Designing a minibinder against a Brevundimonas head-tail adaptor protein

The target is the head-tail adaptor protein from Brevundimonas: MMSFAGRVARMQDAVFQTLGEDADWAGFPDPVRVRYREFDAVEGFGGSQVLVADRVIMVRRSEIQSPVDGDLVVLVASGRRFRVTGDPKIDRKGRWVCVVAEE

The starting minibinder is: NRGMSVRELTRELVRRLEAVIEAYERGEPISEASDRLLEVLRVYAEKIGPPAQTIADLLEEAKGDRYEMYVLSKMALQVMRELAAR

The two are predicted to dock like this:
């Protein structure tokens, strides 16, 4: 019998399968499912606000156990290349949230 | 604001998920149905805690994305219906 928590975990897996995309991560032999997202952020510079887009790549901890600063992530379909910047953070849903910079 | 029981919230959540899905499938705007869904989902997640909070987080992230909101609403509806069948 699957618990509520188990059903929700399956839902998150389905989200990555349906709404995610394949990526090559830092020399791992097989592609992993990631979600690429852009978030608007507001930055203060000398008393002015500047809108800066944050780019993140999210990957389940079950697929990448320890992402690190400098990891190369290549989105397979587009060929777009990103570097993980700073320390990735794990969220309460078990996803690594990696801020990235496009190369 | 809701003083609704968990059972009442579950029924309302199912109805609001269905409304988003139906509007999408008819080619209609989903913004109003989505806002009404998220309103109930926040209350439900506050009352239930972590598993429901994950559902709420996923749908909140989809706000403003018509296709993602549809896909996530269908997935959440499946989960809610399976719970009700037990």

All structures and binding effects here, however plausible, are computed rather than measured.

Problem: Binder Leu72 rests against target Leu19, and binder Leu83, further along the fourth helix, against target Phe4. What does L72D/L83W do?

Solution: Predicted affinity increases sharply, and this becomes the best design so far. Trp83 covers target Ser3 and Phe4, while Asp72 only grazes the target. Elsewhere, packing on target Met11 and Arg7 grows, and binder Glu61 loses its salt bridge to target Arg35. The broad indole plausibly drives the gain, but neither mutation is tested alone.

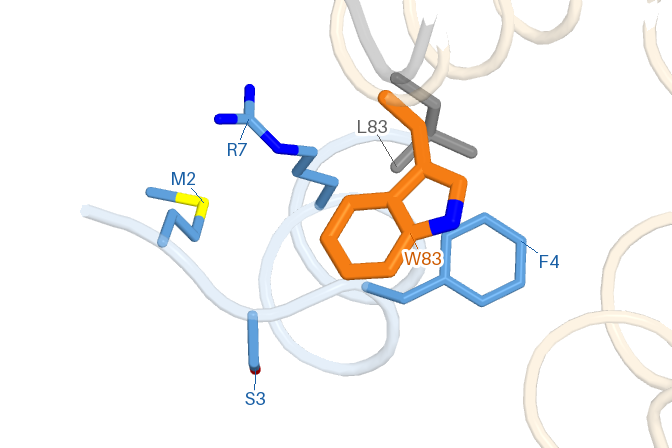
L83W near target Ser3, Phe4 and Arg7, with the old side chain gray, the new one orange and target residues blue. Throughout, dashed lines are the polar contacts of just the one model drawn; the text follows the consensus of the predictions, so the two can differ.

Problem: Binder Met80 packs against target Phe4, while binder Tyr44 and Arg86 brush target Phe4 and Met1, respectively. How does Y44V/M80Q/R86Y fare?

Solution: Predicted affinity decreases steeply, and the candidate is dropped. No reliable binding geometry emerges. Polar glutamine may suit the Phe4 ring poorly, though any of the mutations could be responsible.

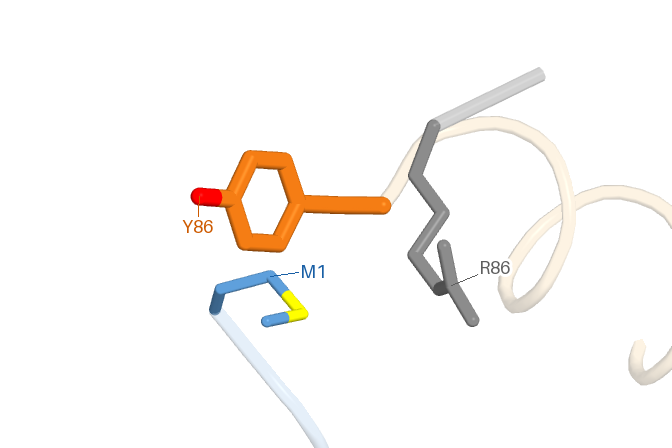
R86Y beside target Met1, overlaid on the earlier pose.

Problem: On the binder's third helix, Ile55 touches target Phe4 and Val8, and Leu59 grazes target Met11. Binder Glu61 pairs with target Lys93 and Arg95 and makes a backbone hydrogen bond with Arg37. What follows from I55V/L59F/E61D?

Solution: Predicted affinity decreases, so none is kept. Val55 trades target Phe4 for Met11, Phe59 finds no lasting partner, and Asp61 holds only Lys93. Aspartate may be too short to span this basic patch.

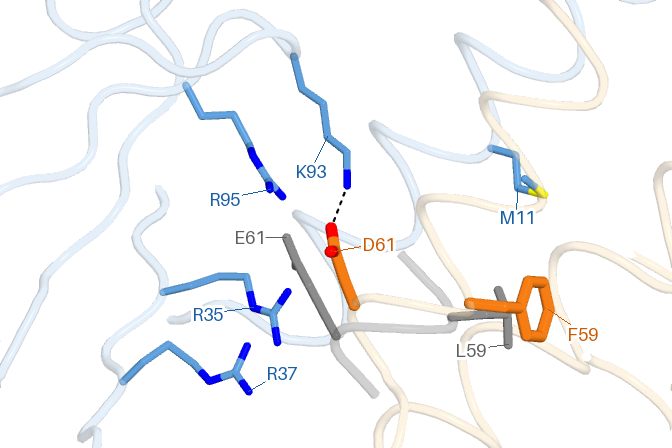
E61D and L59F with target Met11, Arg35, Arg37, Lys93 and Arg95.

Problem: Binder Tyr67 leans on target Leu19. What if it changes along with Ile55, by target Phe4, and Glu61, at the basic patch, in I55Y/E61D/Y67I?

Solution: There is a large decrease in predicted affinity, and the candidate, which cannot be placed with confidence, is discarded. The previous candidate still docks with Asp61, so suspicion falls on crowding by Tyr55 or loss of the ring at 67.

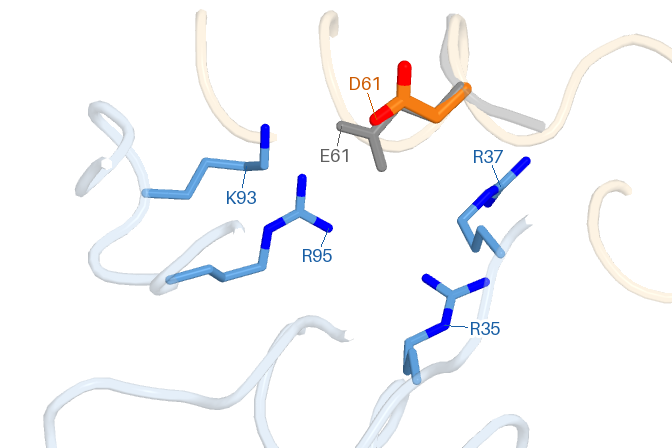
E61D among target Arg35, Arg37, Lys93 and Arg95, overlaid on the earlier pose.

Problem: Binder Ala52 lightly touches target Phe4, and binder Glu61 bridges to target Lys93 and Arg95. What comes of A52L/E61W?

Solution: Predicted affinity decreases greatly, and the pair is set aside with no dependable pose. Tryptophan cannot form those salt bridges, and leucine may not fit where alanine sits; either could explain the loss.

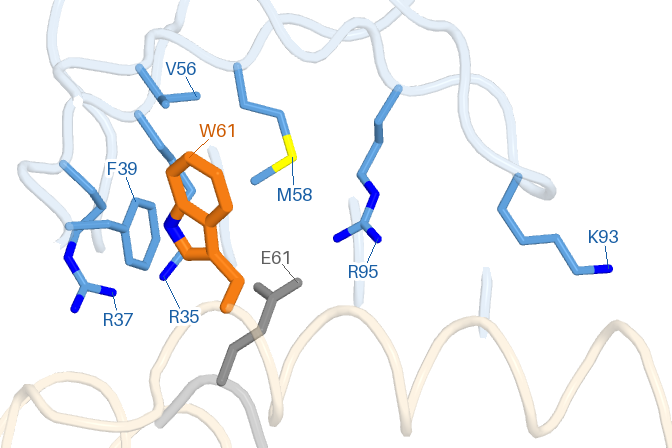
E61W with target residues including Arg35, Arg37, Phe39, Lys93 and Arg95.

Problem: Binder Val79 nestles among target Phe4, Arg7 and Met11, while binder Tyr44 and Leu59 skim Phe4 and Met11, respectively. What about Y44F/L59Y/V79F?

Solution: Predicted affinity decreases sharply, leaving the best design so far unchanged. The bound arrangement is uncertain, but a phenyl ring may overfill the space that valine occupies. The other mutations could also contribute.

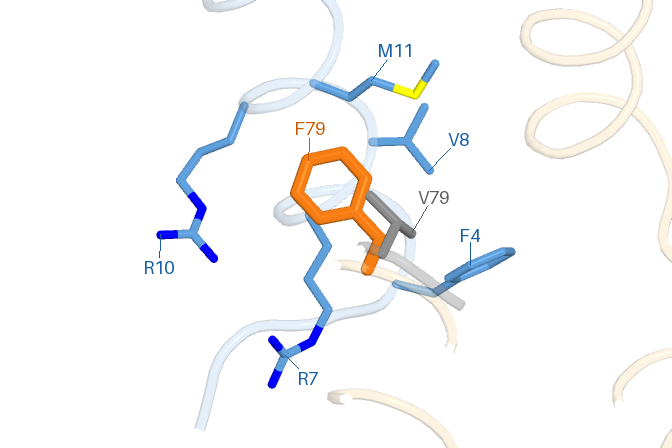
V79F near target Phe4, Arg7 and Met11, overlaid on the earlier pose.

Problem: Binder Glu68 lies against target Leu19 and forms salt bridges with target Arg35 and Arg37. Binder Ile48, on the second helix, just reaches target Phe4. What does I48L/E68R bring?

Solution: It brings a steep decrease in predicted affinity and is rejected. No trustworthy pose remains. Repulsion between Arg68 and the target's arginines is a likely cause, although I48L is not ruled out.

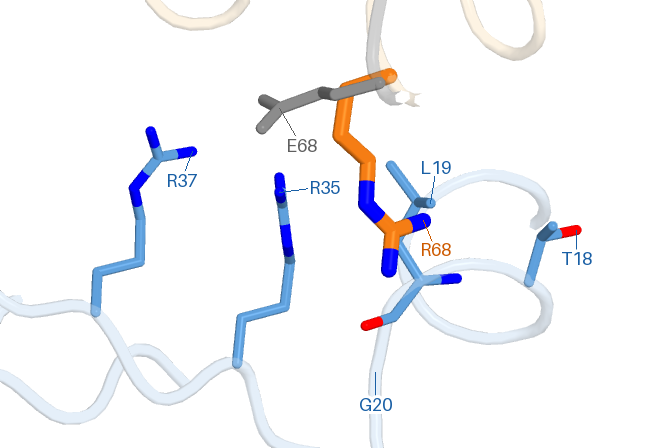
E68R near target Leu19, Arg35 and Arg37, overlaid on the earlier pose.

Problem: Y67F removes only the hydroxyl from the binder ring that rests on target Leu19. What happens?

Solution: Predicted affinity decreases greatly, so tyrosine stays. Phe67 still lies against Leu19, and the contacts do not explain the loss.

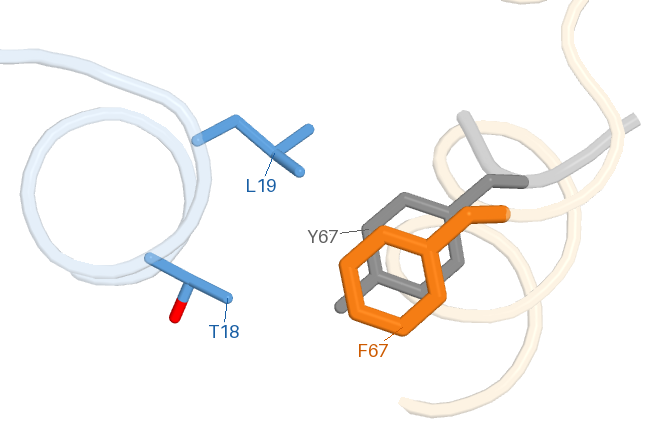
Y67F beside target Thr18 and Leu19.

Problem: On the binder's fourth helix, Glu68 pairs with target Arg35 and Arg37, Val71 touches target Thr18 and Leu19, and Met75 spans target Met11, Ala14, Val15 and Thr18. How does E68Q/V71L/M75L compare?

Solution: Predicted affinity decreases by a wide margin, and the candidate is abandoned without a credible pose. Glutamine gives up the charge facing the arginines, and Leu71 adds bulk, but this combination cannot separate the causes.

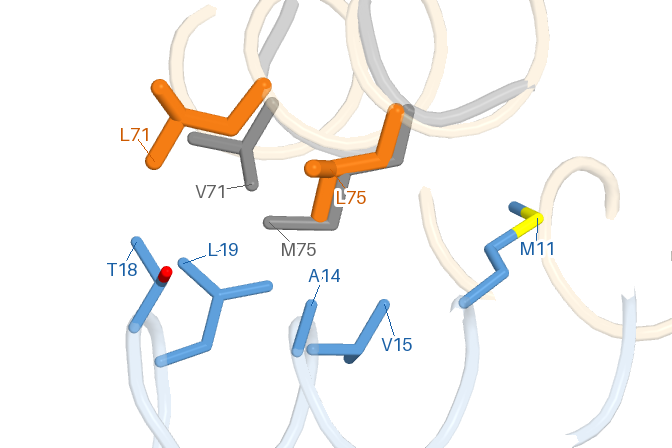
M75L and V71L along target Met11, Ala14, Val15, Thr18 and Leu19, overlaid on the earlier pose.

Problem: What does M75L do alone, at the binder position facing that same stretch of target helix?

Solution: Predicted affinity increases, making this the best design so far. Leu75 keeps target Met11, Ala14 and Val15 and lets go of Thr18. Less flexible than methionine, leucine may settle onto this hydrophobic surface at lower cost. The preceding loss therefore probably involves E68Q or V71L.

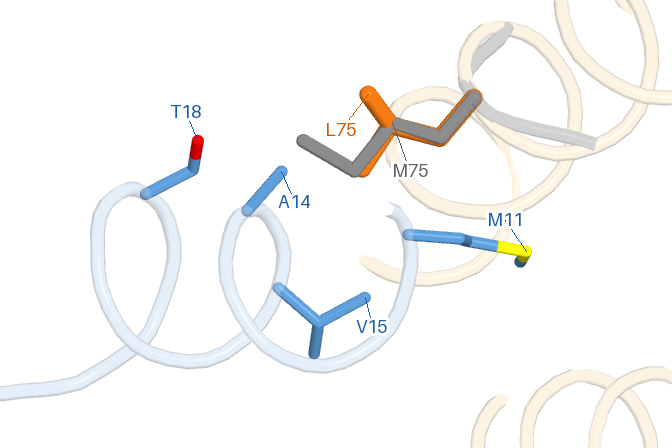
M75L with target Met11, Ala14, Val15 and Thr18.

Problem: Binder Leu17, in the first helix, has no stable contact with the target, while the terminal Arg86 now rests on target Met1. What is the effect of L17A/R86Q?

Solution: A large decrease in predicted affinity rules this candidate out. Neither new residue holds on to the target, and binder Met80 leaves target Phe4. Shrinking Leu17 may loosen the binder's own core, though that is only an inference.

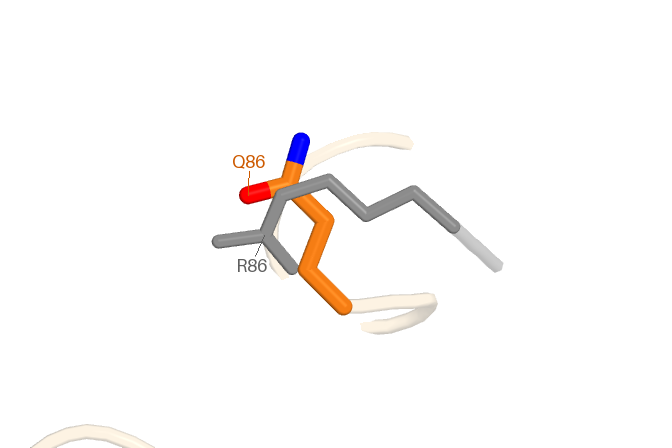
R86Q, with the old binder overlaid on the new pose and no target residue near enough to draw.

Problem: Binder Ala52 sits at the edge of target Phe4. What does A52N change?

Solution: Predicted affinity decreases sharply, and alanine is retained. The candidate has no convincing placement. Together with the A52L candidate, this suggests there is little room here, and burying a polar amide may add to the cost.

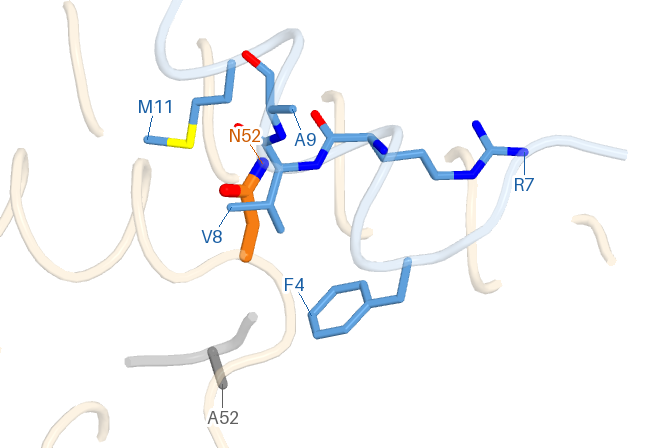
A52N near target Phe4, Val8 and Met11, overlaid on the earlier pose.

Problem: Binder Glu61 engages target Lys93 and Arg95, and binder Leu75 covers target Met11, Ala14 and Val15. Where does E61D/L75D lead?

Solution: Predicted affinity decreases steeply, with no reliable pose, and neither mutation goes forward. Removing water from a carboxylate to press it against hydrophobic side chains is costly, making Asp75 the likelier culprit, though Asp61 may contribute.

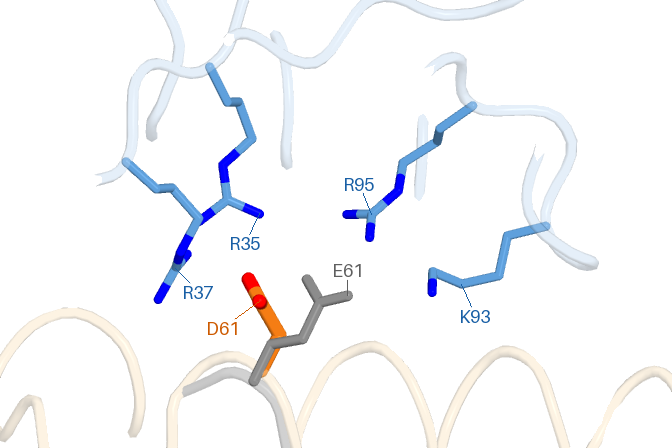
E61D beside target Arg35, Arg37, Lys93 and Arg95, overlaid on the earlier pose.

Problem: Binder Ile55 now contacts target Phe4, Val8 and Met11, and binder Glu68 still pairs with target Arg35 and Arg37. How does I55S/E68F turn out?

Solution: The decrease in predicted affinity is large, and the candidate is dropped. Its position on the target is unresolved. Serine offers little hydrophobic surface and phenylalanine no charge, so both sites plausibly suffer.

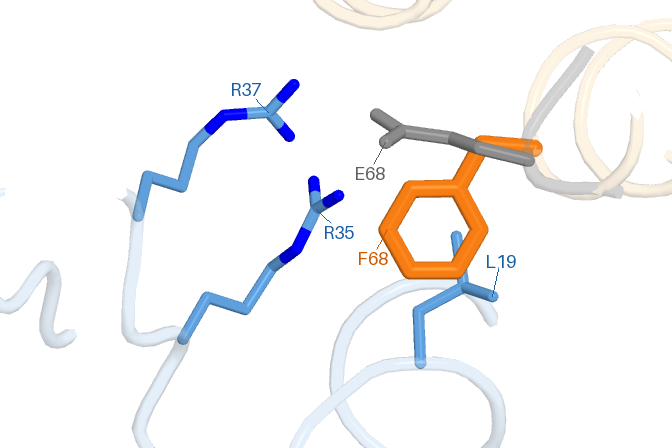
E68F near target Leu19, Arg35 and Arg37, overlaid on the earlier pose.

Problem: Binder Leu59 grazes target Met11, binder Asp72 skims target Met11, Val15 and Leu19, and binder Arg86 touches target Met1. What results from L59A/D72L/R86Q?

Solution: Predicted affinity increases, and all three mutations enter the best design so far. The restored Leu72 packs against Met11, Gln86 keeps Met1, and Ala59 has no steady partner. Binder Gln53 and Leu58 lose some packing. Leucine probably suits these hydrophobic surroundings better than aspartate, which would point to Trp83 as the source of the earlier gain, but no mutation is isolated.

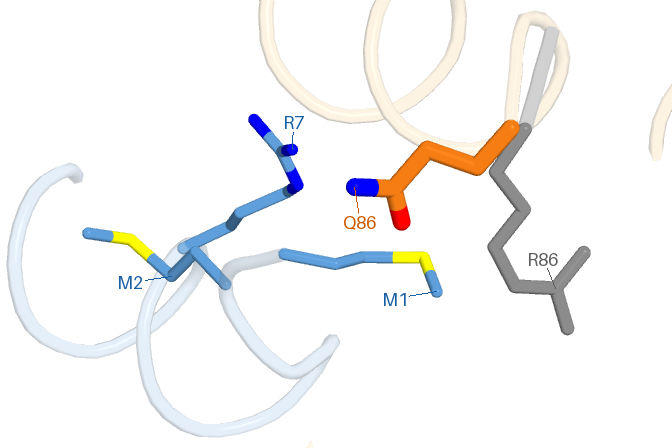
R86Q with target Met1, Met2 and Arg7.

Problem: Binder Pro51, on the third helix, lies against target Phe4 and Ala5. What does P51D do?

Solution: Predicted affinity is essentially unchanged, and proline stays. Asp51 touches the same residues, although binder Ile55 and Met80 lose contact with Phe4. This position may be exposed enough to keep a charge solvated.

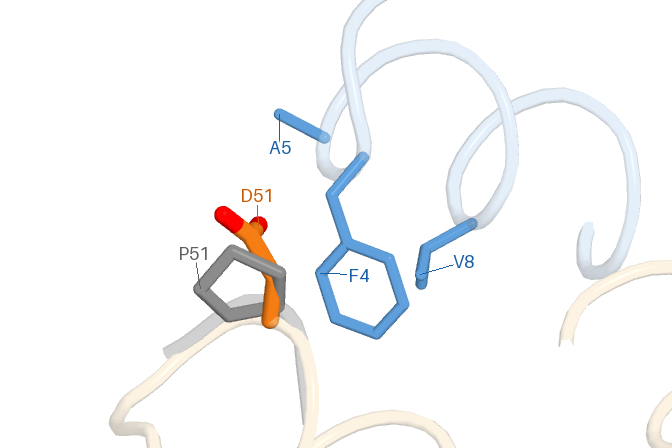
P51D beside target Phe4, Ala5 and Val8.

The best design overall carries L59A/M75L/L83W/R86Q, and its predicted affinity is far above that of the start: NRGMSVRELTRELVRRLEAVIEAYERGEPISEASDRLLEVLRVYAEKIGPPAQTIADLAEEAKGDRYEMYVLSKLALQVMREWAAQ

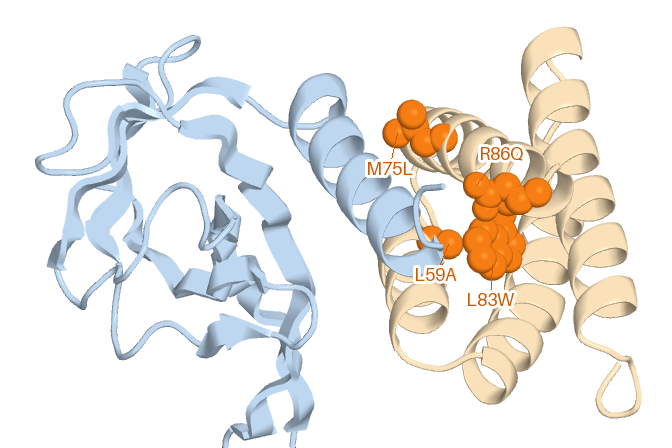
The final complex, with the target pale blue, the binder pale orange and side chains that differ from the start as orange spheres.

The predictions favor a binder that lays a closely fitted hydrophobic face along the target's helical stretch from Phe4 to Leu19. Binder Ile55, Val79, Met80 and a large aromatic at 83 surround target Phe4, with a small alanine at 52. Leucines at binder positions 72 and 75 meet target Met11, while binder Val71 and Tyr67, hydroxyl included, cover target Leu19.

Around this face they favor acidic binder residues opposite the target's basic ones: Asp57 with Arg92 and Lys93, Glu61 with Arg35 and Arg95, Glu68 with Arg35, and Glu82 with Arg7. Binder position 51 tolerates aspartate. The clearest things to avoid are asparagine at 52 and phenylalanine at 67. Combined mutations also argue, less directly, against polar residues at 55, 75 or 80, extra bulk at 55 or 79, shrinking Leu17, and replacing the glutamates at 61 and 68.